A glutamate on a beta strand, a charge among mostly nonpolar neighbours, is the most distinctive residue of this site, which runs from a sheet across adjoining helices. The target is an antibiotic biosynthesis monooxygenase from Bifidobacterium, possibly a single domain of it, and the binder is a nanobody. Every structure and binding effect here is computed, not measured.

Target sequence: MQVIYATVHVKDENKTEFVRIMTELVTKSAAEPGCAGYNLLQREDDPNEFAFVEFWPTEEAHTAHCDTEHFQTLFPQACALIEGEVEGIISNVLV

Starting nanobody: EVQLVESGGGLVKPGGSLRLSCAASGFEIGLYHMAWFRQAPGKEREFVSKITVYNGKEYADSVKGRFTISRDNAKNSLYLQMNSLRAEDTAVYYCARIQYLGGRTEQIWGQGTLVTVSS

Predicted complex (target, then binder):
């Protein structure tokens, strides 16, 4: 089980559109047969900080996710609304 | 049409440095996991380094600490900075796009660029 955790910062003017795009991306990604979980989180004490938390049973499942139309279409749109680039940490579930 | 074109290979003495470039066309490099592989004469192609869509980086043990992978999405290019080169680094280096097709992970390859480390 591979987990991806990434934080991003989104300016006030971009938050509504960012959440709209991410809602569609999350919904379609969660419906993938290879996806074990996909959530967008908003930090309670900093509403401009968001996190992607993704659960993929295998590295192959995540590679397949990157090839989907919804990733290829929506991920660049989401990235255009964040400050900087997405910086993700990939971990294996230990316990 | 998806194309990957490597450059920057050459002859270098042990302890030297080279920077490899890979120009991508037909796709956005930031939307795929990208990798460098190498193939020494008479050997199988082997993994060198990978950069994920989330900018996570992975290195083969034999190159860790000496090689650095990077990506410039604006130039649609992947790079490999190679420092402290050794004779065993002599190989054709290939840029690769990682994809999942037909139930397995595959690579789309460039043509390769030759790196020769020789005294």
């Amino acid at each position: 089980m591979q987990v991806i955790y990434a934080t991003v910062h989104v300016k006030d003017e971009n938050k509504t559109e960012f959440v709209r795009i991410m809602t569609e991306l999350v919904t379609k990604s969660a419906a993938e047969p290879g996806c074990a979980g996909y959530n967008l989180l908003q930090r309670e004490d900093d509403p401009n900080e968001f996190a992607f938390v993704e659960f993929w049973p295998t590295e192959e499942a995540h590679t397949a996710h990157c090839d989907t139309e919804h990733f290829q279409t929506l991920f660049p749109q989401a990235c255009a609304l964040i400050e900087g680039e997405v910086e993700g940490i990939i971990s294996n579930v230990l316990v | 049409e998806v194309q990957l074109v490597e450059s920057g290979g050459g002859l270098v003495k042990p302890g030297g440095s080279l920077r490899l470039s890979c120009a991508a066309s037909g796709f956005e490099i930031g939307l795929y996991h990208m990798a460098w592989f190498r193939q020494a004469p008479g050997k199988e192609r082997e993994f060198v380094s990978k950069i994920t869509v989330y900018n996570g980086k992975e290195y083969a043990d034999s190159v860790k600490g000496r090689f650095t992978i990077s990506r410039d999405n604006a130039k649609n290019s992947l790079y490999l900075q190679m420092n402290s080169l050794r004779a065993e680094d002599t190989a054709v280096y290939y840029c690769a796009r990682i994809q999942y097709l037909g139930g397995r992970t595959e690579q789309i390859w460039g043509q390769g660029t030759l790196v020769t480390v020789s005294s």

Numbering is sequential along each chain and follows no antibody scheme. All mutations are in the binder, whose binding loops are CDR1, CDR2 and CDR3.

## Step 1: Gly30Phe

With Gly30Phe in CDR1, the modelled interface improves. Glycine only grazes target Phe75, whereas the new ring rests against both Phe75 and Pro76. Covering this nonpolar patch probably helps, though other contacts also change: binder Asn73 gains a hydrogen bond to target Glu85, and binder Tyr54 leaves target Phe75. This becomes the working design.

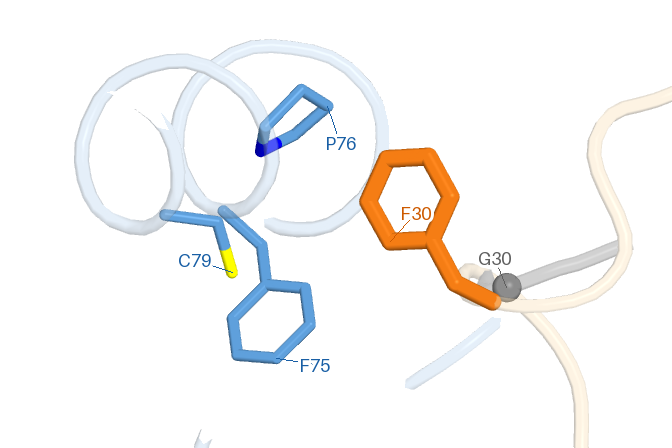
Gly30Phe, with the old residue in gray, the new side chain in orange, and target Phe75, Pro76 and Cys79 in blue. Only one of the repeated predictions is pictured each time, with dashes for its possible hydrogen bonds; the discussion ignores those that don't recur across predictions.

## Step 2: Glu28Ile

Glu28Ile, also in CDR1, is expected to give a weaker binder. Neither side chain makes lasting contact with the target, and binder Leu31 even gains packing against target Phe71, so the contacts do not explain the loss. Glu28 stays.

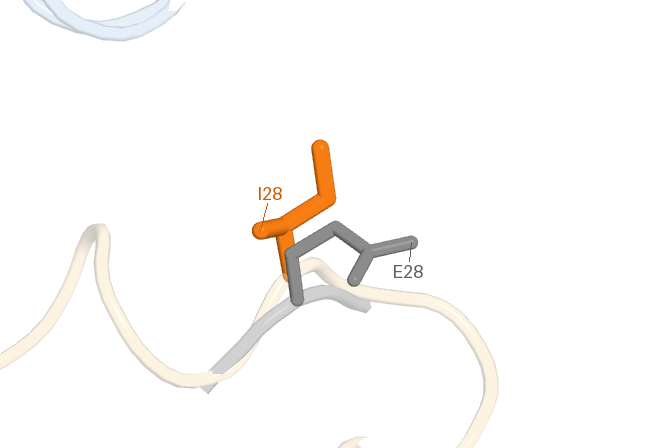
Glu28Ile, with no target residue near enough to be drawn.

## Step 3: Leu31Ile/Asn55Leu/Gln99Leu/Tyr100Phe

Leu31Ile/Asn55Leu/Gln99Leu/Tyr100Phe spans all three loops and is far less likely to bind, by the model. No reliable binding position emerges. Leucine cannot replace the side-chain hydrogen bonds from binder Asn55 to target Glu85 and the Val86 backbone, but any of the four mutations could be responsible. None is kept.

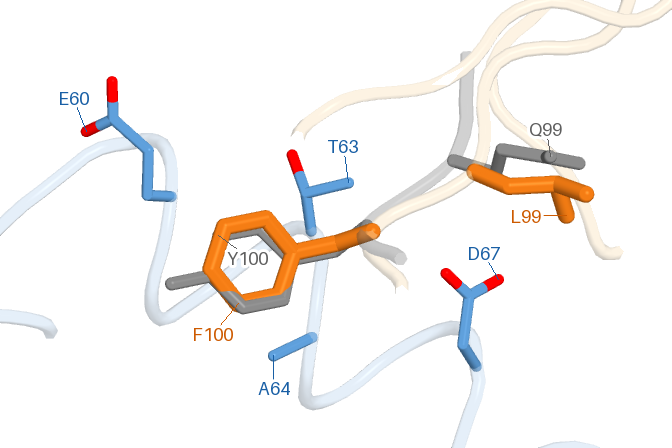
Tyr100Phe and Gln99Leu beside target Glu60, Thr63, Ala64 and Asp67.

## Step 4: Leu31Ala

Leu31Ala in CDR1 leaves predicted binding about the same. Alanine keeps the backbone hydrogen bond to target Gln72 but gives up leucine's packing against Gln72 and Pro76, which suggests that this packing brings little net benefit. The working design is unchanged.

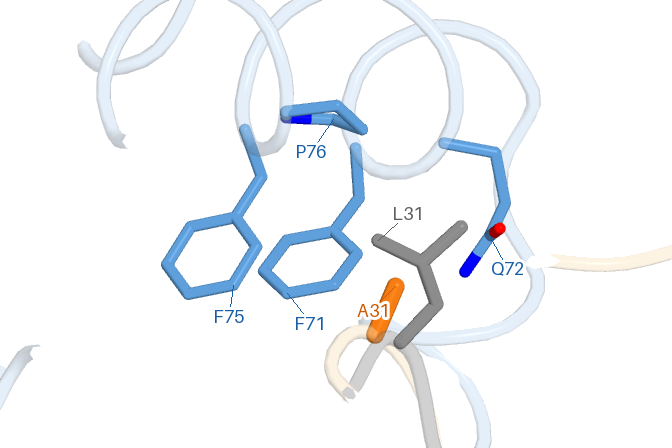
Leu31Ala facing target Phe71, Gln72, Phe75 and Pro76.

## Step 5: Tyr100Val

After Tyr100Val in CDR3, the modelled interface holds steady. Valine loses the ring's contact with target Glu60 but still sits against Thr63 and Ala64, and its backbone still bonds to Asp67. Binder Thr105 picks up hydrogen bonds to target Glu60, and binder His33 meets target Thr63, perhaps in compensation. Tyrosine is retained.

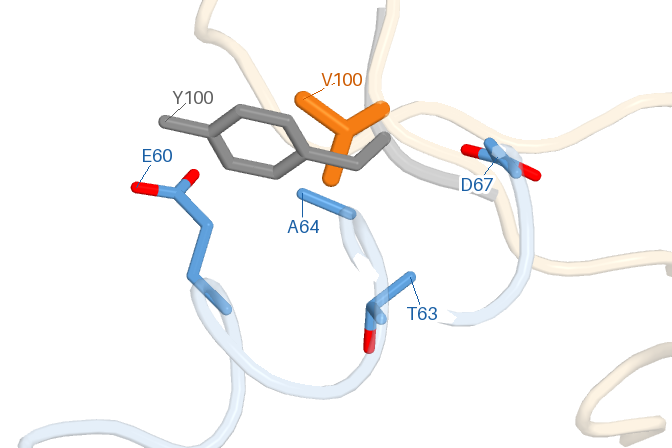
Tyr100Val with target Glu60, Thr63, Ala64 and Asp67.

## Step 6: Gln99Arg

Gln99Arg puts a positive charge in CDR3, and the modelled interface deteriorates. Glutamine only brushes target Thr63 and Asp67, while arginine forms a salt bridge with Asp67. However, binder Tyr54 loses its packing against target Gly88. The charge pair may not repay the cost of fitting a long side chain and stripping away its water. The mutation is dropped.

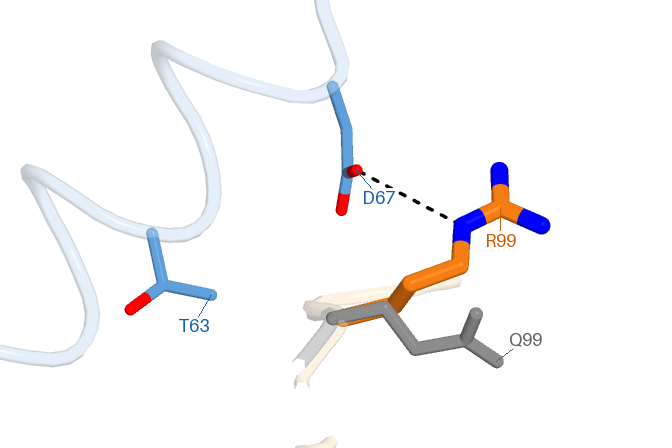
Gln99Arg near target Thr63 and Asp67.

## Step 7: Leu31Asn

Leu31Asn makes the nanobody less likely to bind, by the model. Asparagine adds a side-chain hydrogen bond to target Gln72 but loses Pro76, and the bond from binder Asn73 to target Glu85 disappears. An amide already bonds well to water, so its new partner may be worth too little to offset these changes. Leu31 remains.

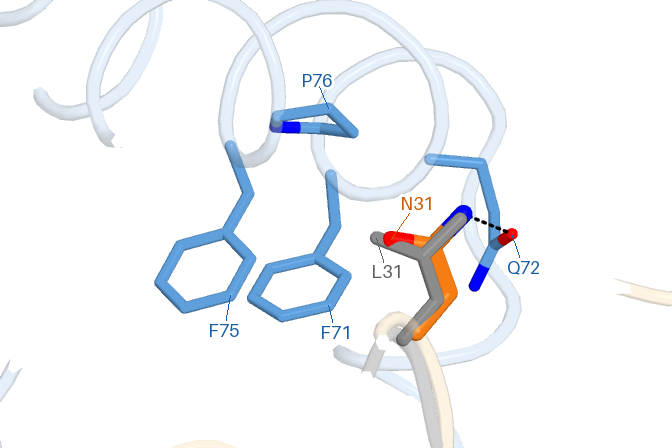
Leu31Asn alongside target Phe71, Gln72, Phe75 and Pro76.

## Step 8: Glu28Ile/Gln99Thr/Thr105Ile/Glu106Gly

Glu28Ile/Gln99Thr/Thr105Ile/Glu106Gly is expected to be a stronger binder, and all four mutations enter the working design. In CDR3, Thr99 hydrogen-bonds to target Asp67, which glutamine hardly reached. Ile105 lies against target Glu59, Glu60 and Thr63, where threonine only skimmed Glu60. Even glutamates have carbon stems that a nonpolar side chain can cover.

Binder positions 28 and 106 have no stable target contact before or after, though removing their negative charges might ease the approach to an acidic surface. That is uncertain, since Glu28Ile alone was unfavorable. Meanwhile, binder Leu31 gains packing against target Phe71 and Phe75 but loses its backbone bond to Gln72. No single mutation can take the credit.

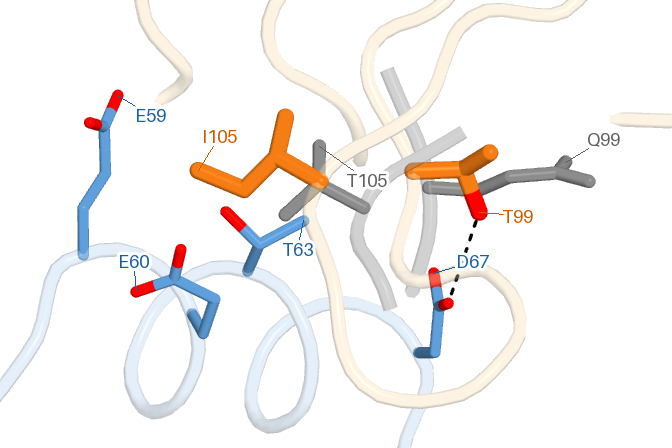
Thr105Ile and Gln99Thr with target Glu59, Glu60, Thr63 and Asp67.

## Step 9: Tyr54Arg

With Tyr54Arg in CDR2, the nanobody is far less likely to bind, by the model. The tyrosine nestles among target Ile4, Ala6, His62, Val86, Gly88 and Ile90, hydrogen-bonds to His62 and the strand glutamate Glu54, and pairs backbone to backbone with Gly88. The arginine variant cannot be placed with confidence and is discarded. Despite the glutamate, this pocket seems too nonpolar for a long, charged side chain.

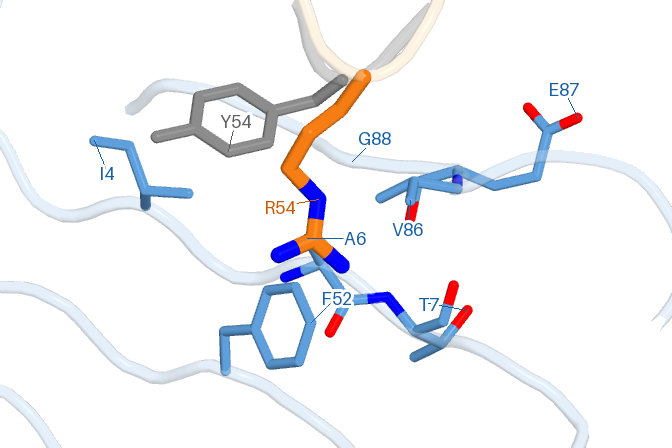
Tyr54Arg laid onto the earlier design's pose, among target residues including Ile4, Ala6, Phe52, Val86 and Gly88.

## Step 10: Tyr54Asp

Tyr54Asp brings the opposite charge and is expected to be a much weaker binder. Again the model finds no convincing arrangement. Aspartate is probably too short to fill the pocket, and target Glu54 may repel it. The working design keeps tyrosine.

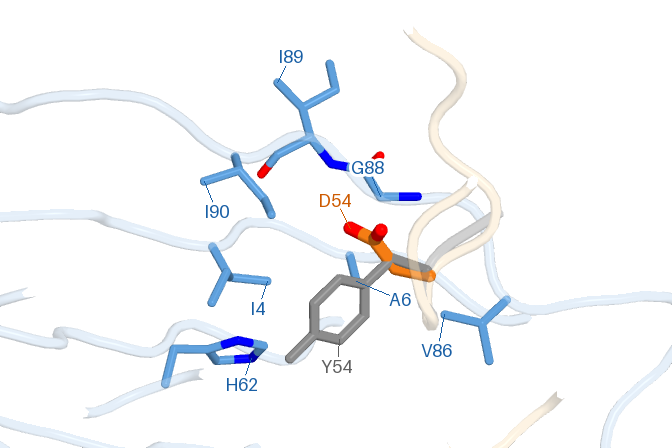
Tyr54Asp laid onto the earlier design's pose, among target residues including Ile4, Ala6, His62, Val86 and Ile90.

## Step 11: Leu31Asp/Asn55Arg/Ile98Thr/Tyr100Ala

Under Leu31Asp/Asn55Arg/Ile98Thr/Tyr100Ala, the modelled interface deteriorates sharply, leaving no trustworthy complex. Aspartate brings a charge where leucine met target Phe71 and Phe75, and alanine removes the ring that covered target Glu60, Thr63 and Ala64. Both are plausible costs, but they cannot be separated from the other two mutations. The set is rejected.

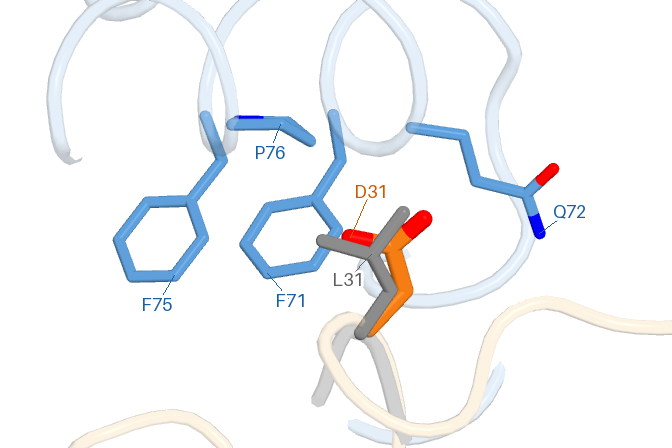
Leu31Asp near target Phe71, Gln72, Phe75 and Pro76.

## Step 12: Tyr54Met

Tyr54Met is predicted to weaken binding and is not kept. Methionine preserves the backbone pairing with target Gly88 and touches Phe52, Phe75 and Val86. It loses tyrosine's hydrogen bonds to target Glu54 and His62, along with packing that includes Ile4, Ala6 and Ile90. The milder loss suggests that the pocket tolerates nonpolar bulk better than charge, while preferring a ring with a polar tip.

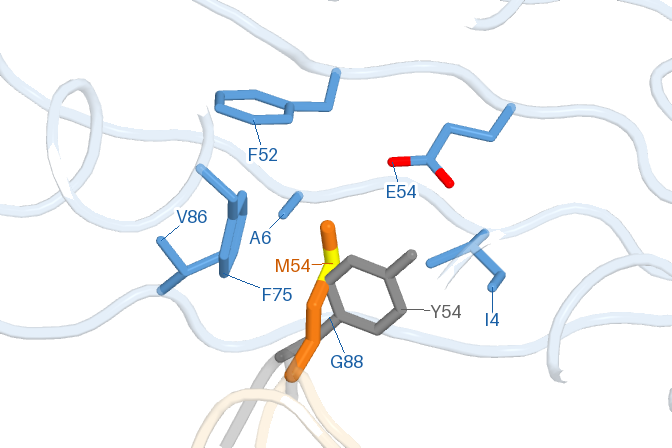
Tyr54Met with target Ile4, Ala6, Phe52, Glu54, Phe75, Val86 and Gly88.

## Step 13: Thr99Ser

Thr99Ser is about as likely to bind as the working design, by the model. Serine loses the hydrogen bond to target Asp67 and makes only glancing contact there and at Thr63, so that bond appears dispensable. Threonine stays.

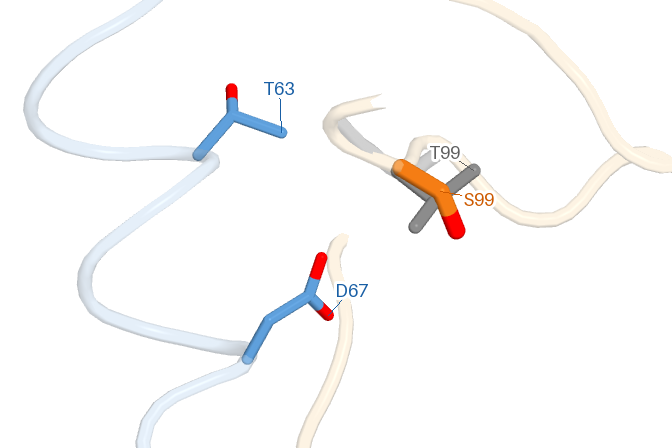
Thr99Ser beside target Thr63 and Asp67.

## Step 14: Lys50His

Lys50His in CDR2 makes little difference to predicted binding. The salt bridge to target Glu59 disappears and the nanobody shifts. Among the changes, binder Tyr32 gains contacts with target Cys66 and Asp67, binder Val53 trades target Cys66 for Pha-ring packing at Phe75, and binder Thr99 loses its bond to target Asp67. Gains and losses may cancel. Lys50 is retained.

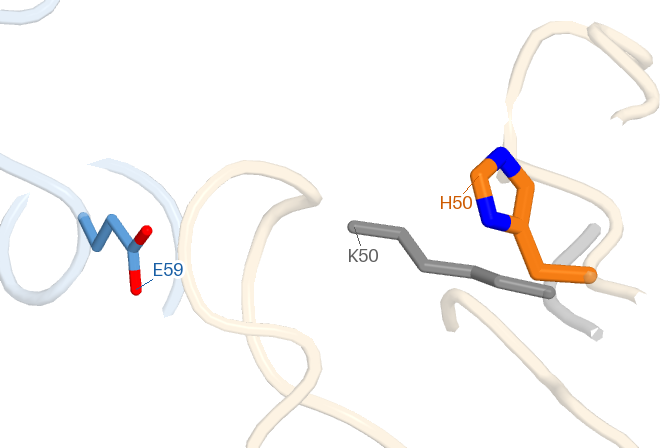
Lys50His with target Glu59.

## Step 15: Leu31Ala

Leu31Ala returns on the current working design, and the modelled interface improves greatly. Alanine gives up leucine's packing against target Phe71, Gln72, Phe75 and Pro76 but restores the backbone hydrogen bond to Gln72. Binder Ile28 now reaches target Pro76, binder Val53 meets target Phe75, and Arg71 of the binder's framework forms a salt bridge with target Glu85.

In step 4, the backbone bond was already present and the same mutation was neutral. After the changes of step 8, a smaller side chain may let the surrounding residues settle more snugly. Ala31 is carried forward.

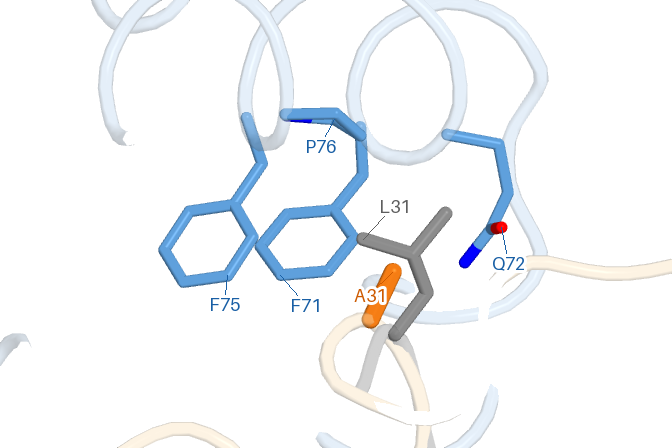
Leu31Ala beside target Phe71, Gln72, Phe75 and Pro76.

## Step 16: Phe30Trp/Ala31Phe/Tyr54Phe/Thr99Trp

Phe30Trp/Ala31Phe/Tyr54Phe/Thr99Trp is expected to be a far weaker binder, with no dependable placement on the target. Three side chains grow, and binder position 54 loses the hydroxyl that can bond to target Glu54 and His62. Crowding, lost hydrogen bonds or both could be responsible. The working design stands.

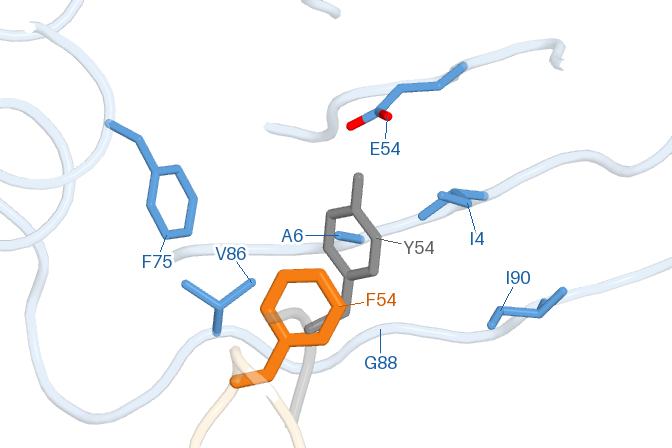
Tyr54Phe among target Ile4, Ala6, Glu54, Phe75, Val86, Gly88 and Ile90.

## What this target wants

The best design comes from step 15 and carries Glu28Ile/Gly30Phe/Leu31Ala/Gln99Thr/Thr105Ile/Glu106Gly. It is predicted to be a much stronger binder than the starting nanobody.

Final sequence: EVQLVESGGGLVKPGGSLRLSCAASGFIIFAYHMAWFRQAPGKEREFVSKITVYNGKEYADSVKGRFTISRDNAKNSLYLQMNSLRAEDTAVYYCARITYLGGRIGQIWGQGTLVTVSS

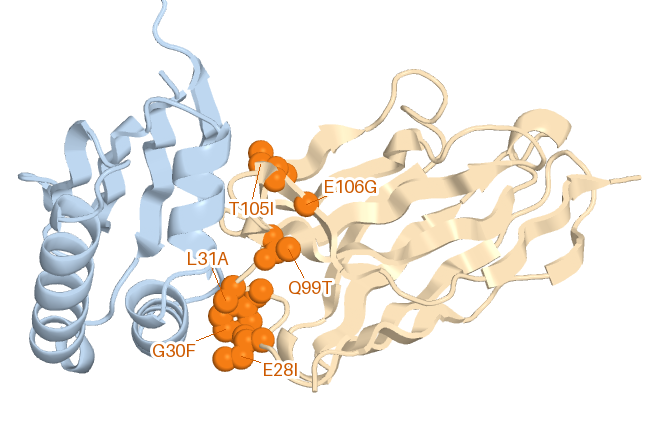
The final complex, with the target in pale blue, the binder in pale orange, and side chains that differ from the start as orange spheres.

The predictions favor tyrosine at binder position 54, with its ring against target Ile4 and Ala6 and its hydroxyl bonding to Glu54 and His62. In CDR1, they favor phenylalanine at 30, covering target Phe75, Pro76 and Cys79. Once the other final mutations are present, they also favor a small alanine at 31, whose backbone bonds to target Gln72.

In CDR3, nonpolar Ile105 and small, polar Thr99 accompany Tyr100 along the target's acidic helix, although their benefit is seen only within a group of mutations. The model allows some freedom in the binder, accepting serine at 99, valine at 100 or histidine at 50.

The predictions argue against charge or methionine at binder position 54, asparagine at 31 and arginine at 99. The last two each add a polar contact yet lower predicted binding, so a new bond is best judged alongside what the rest of the interface gives up.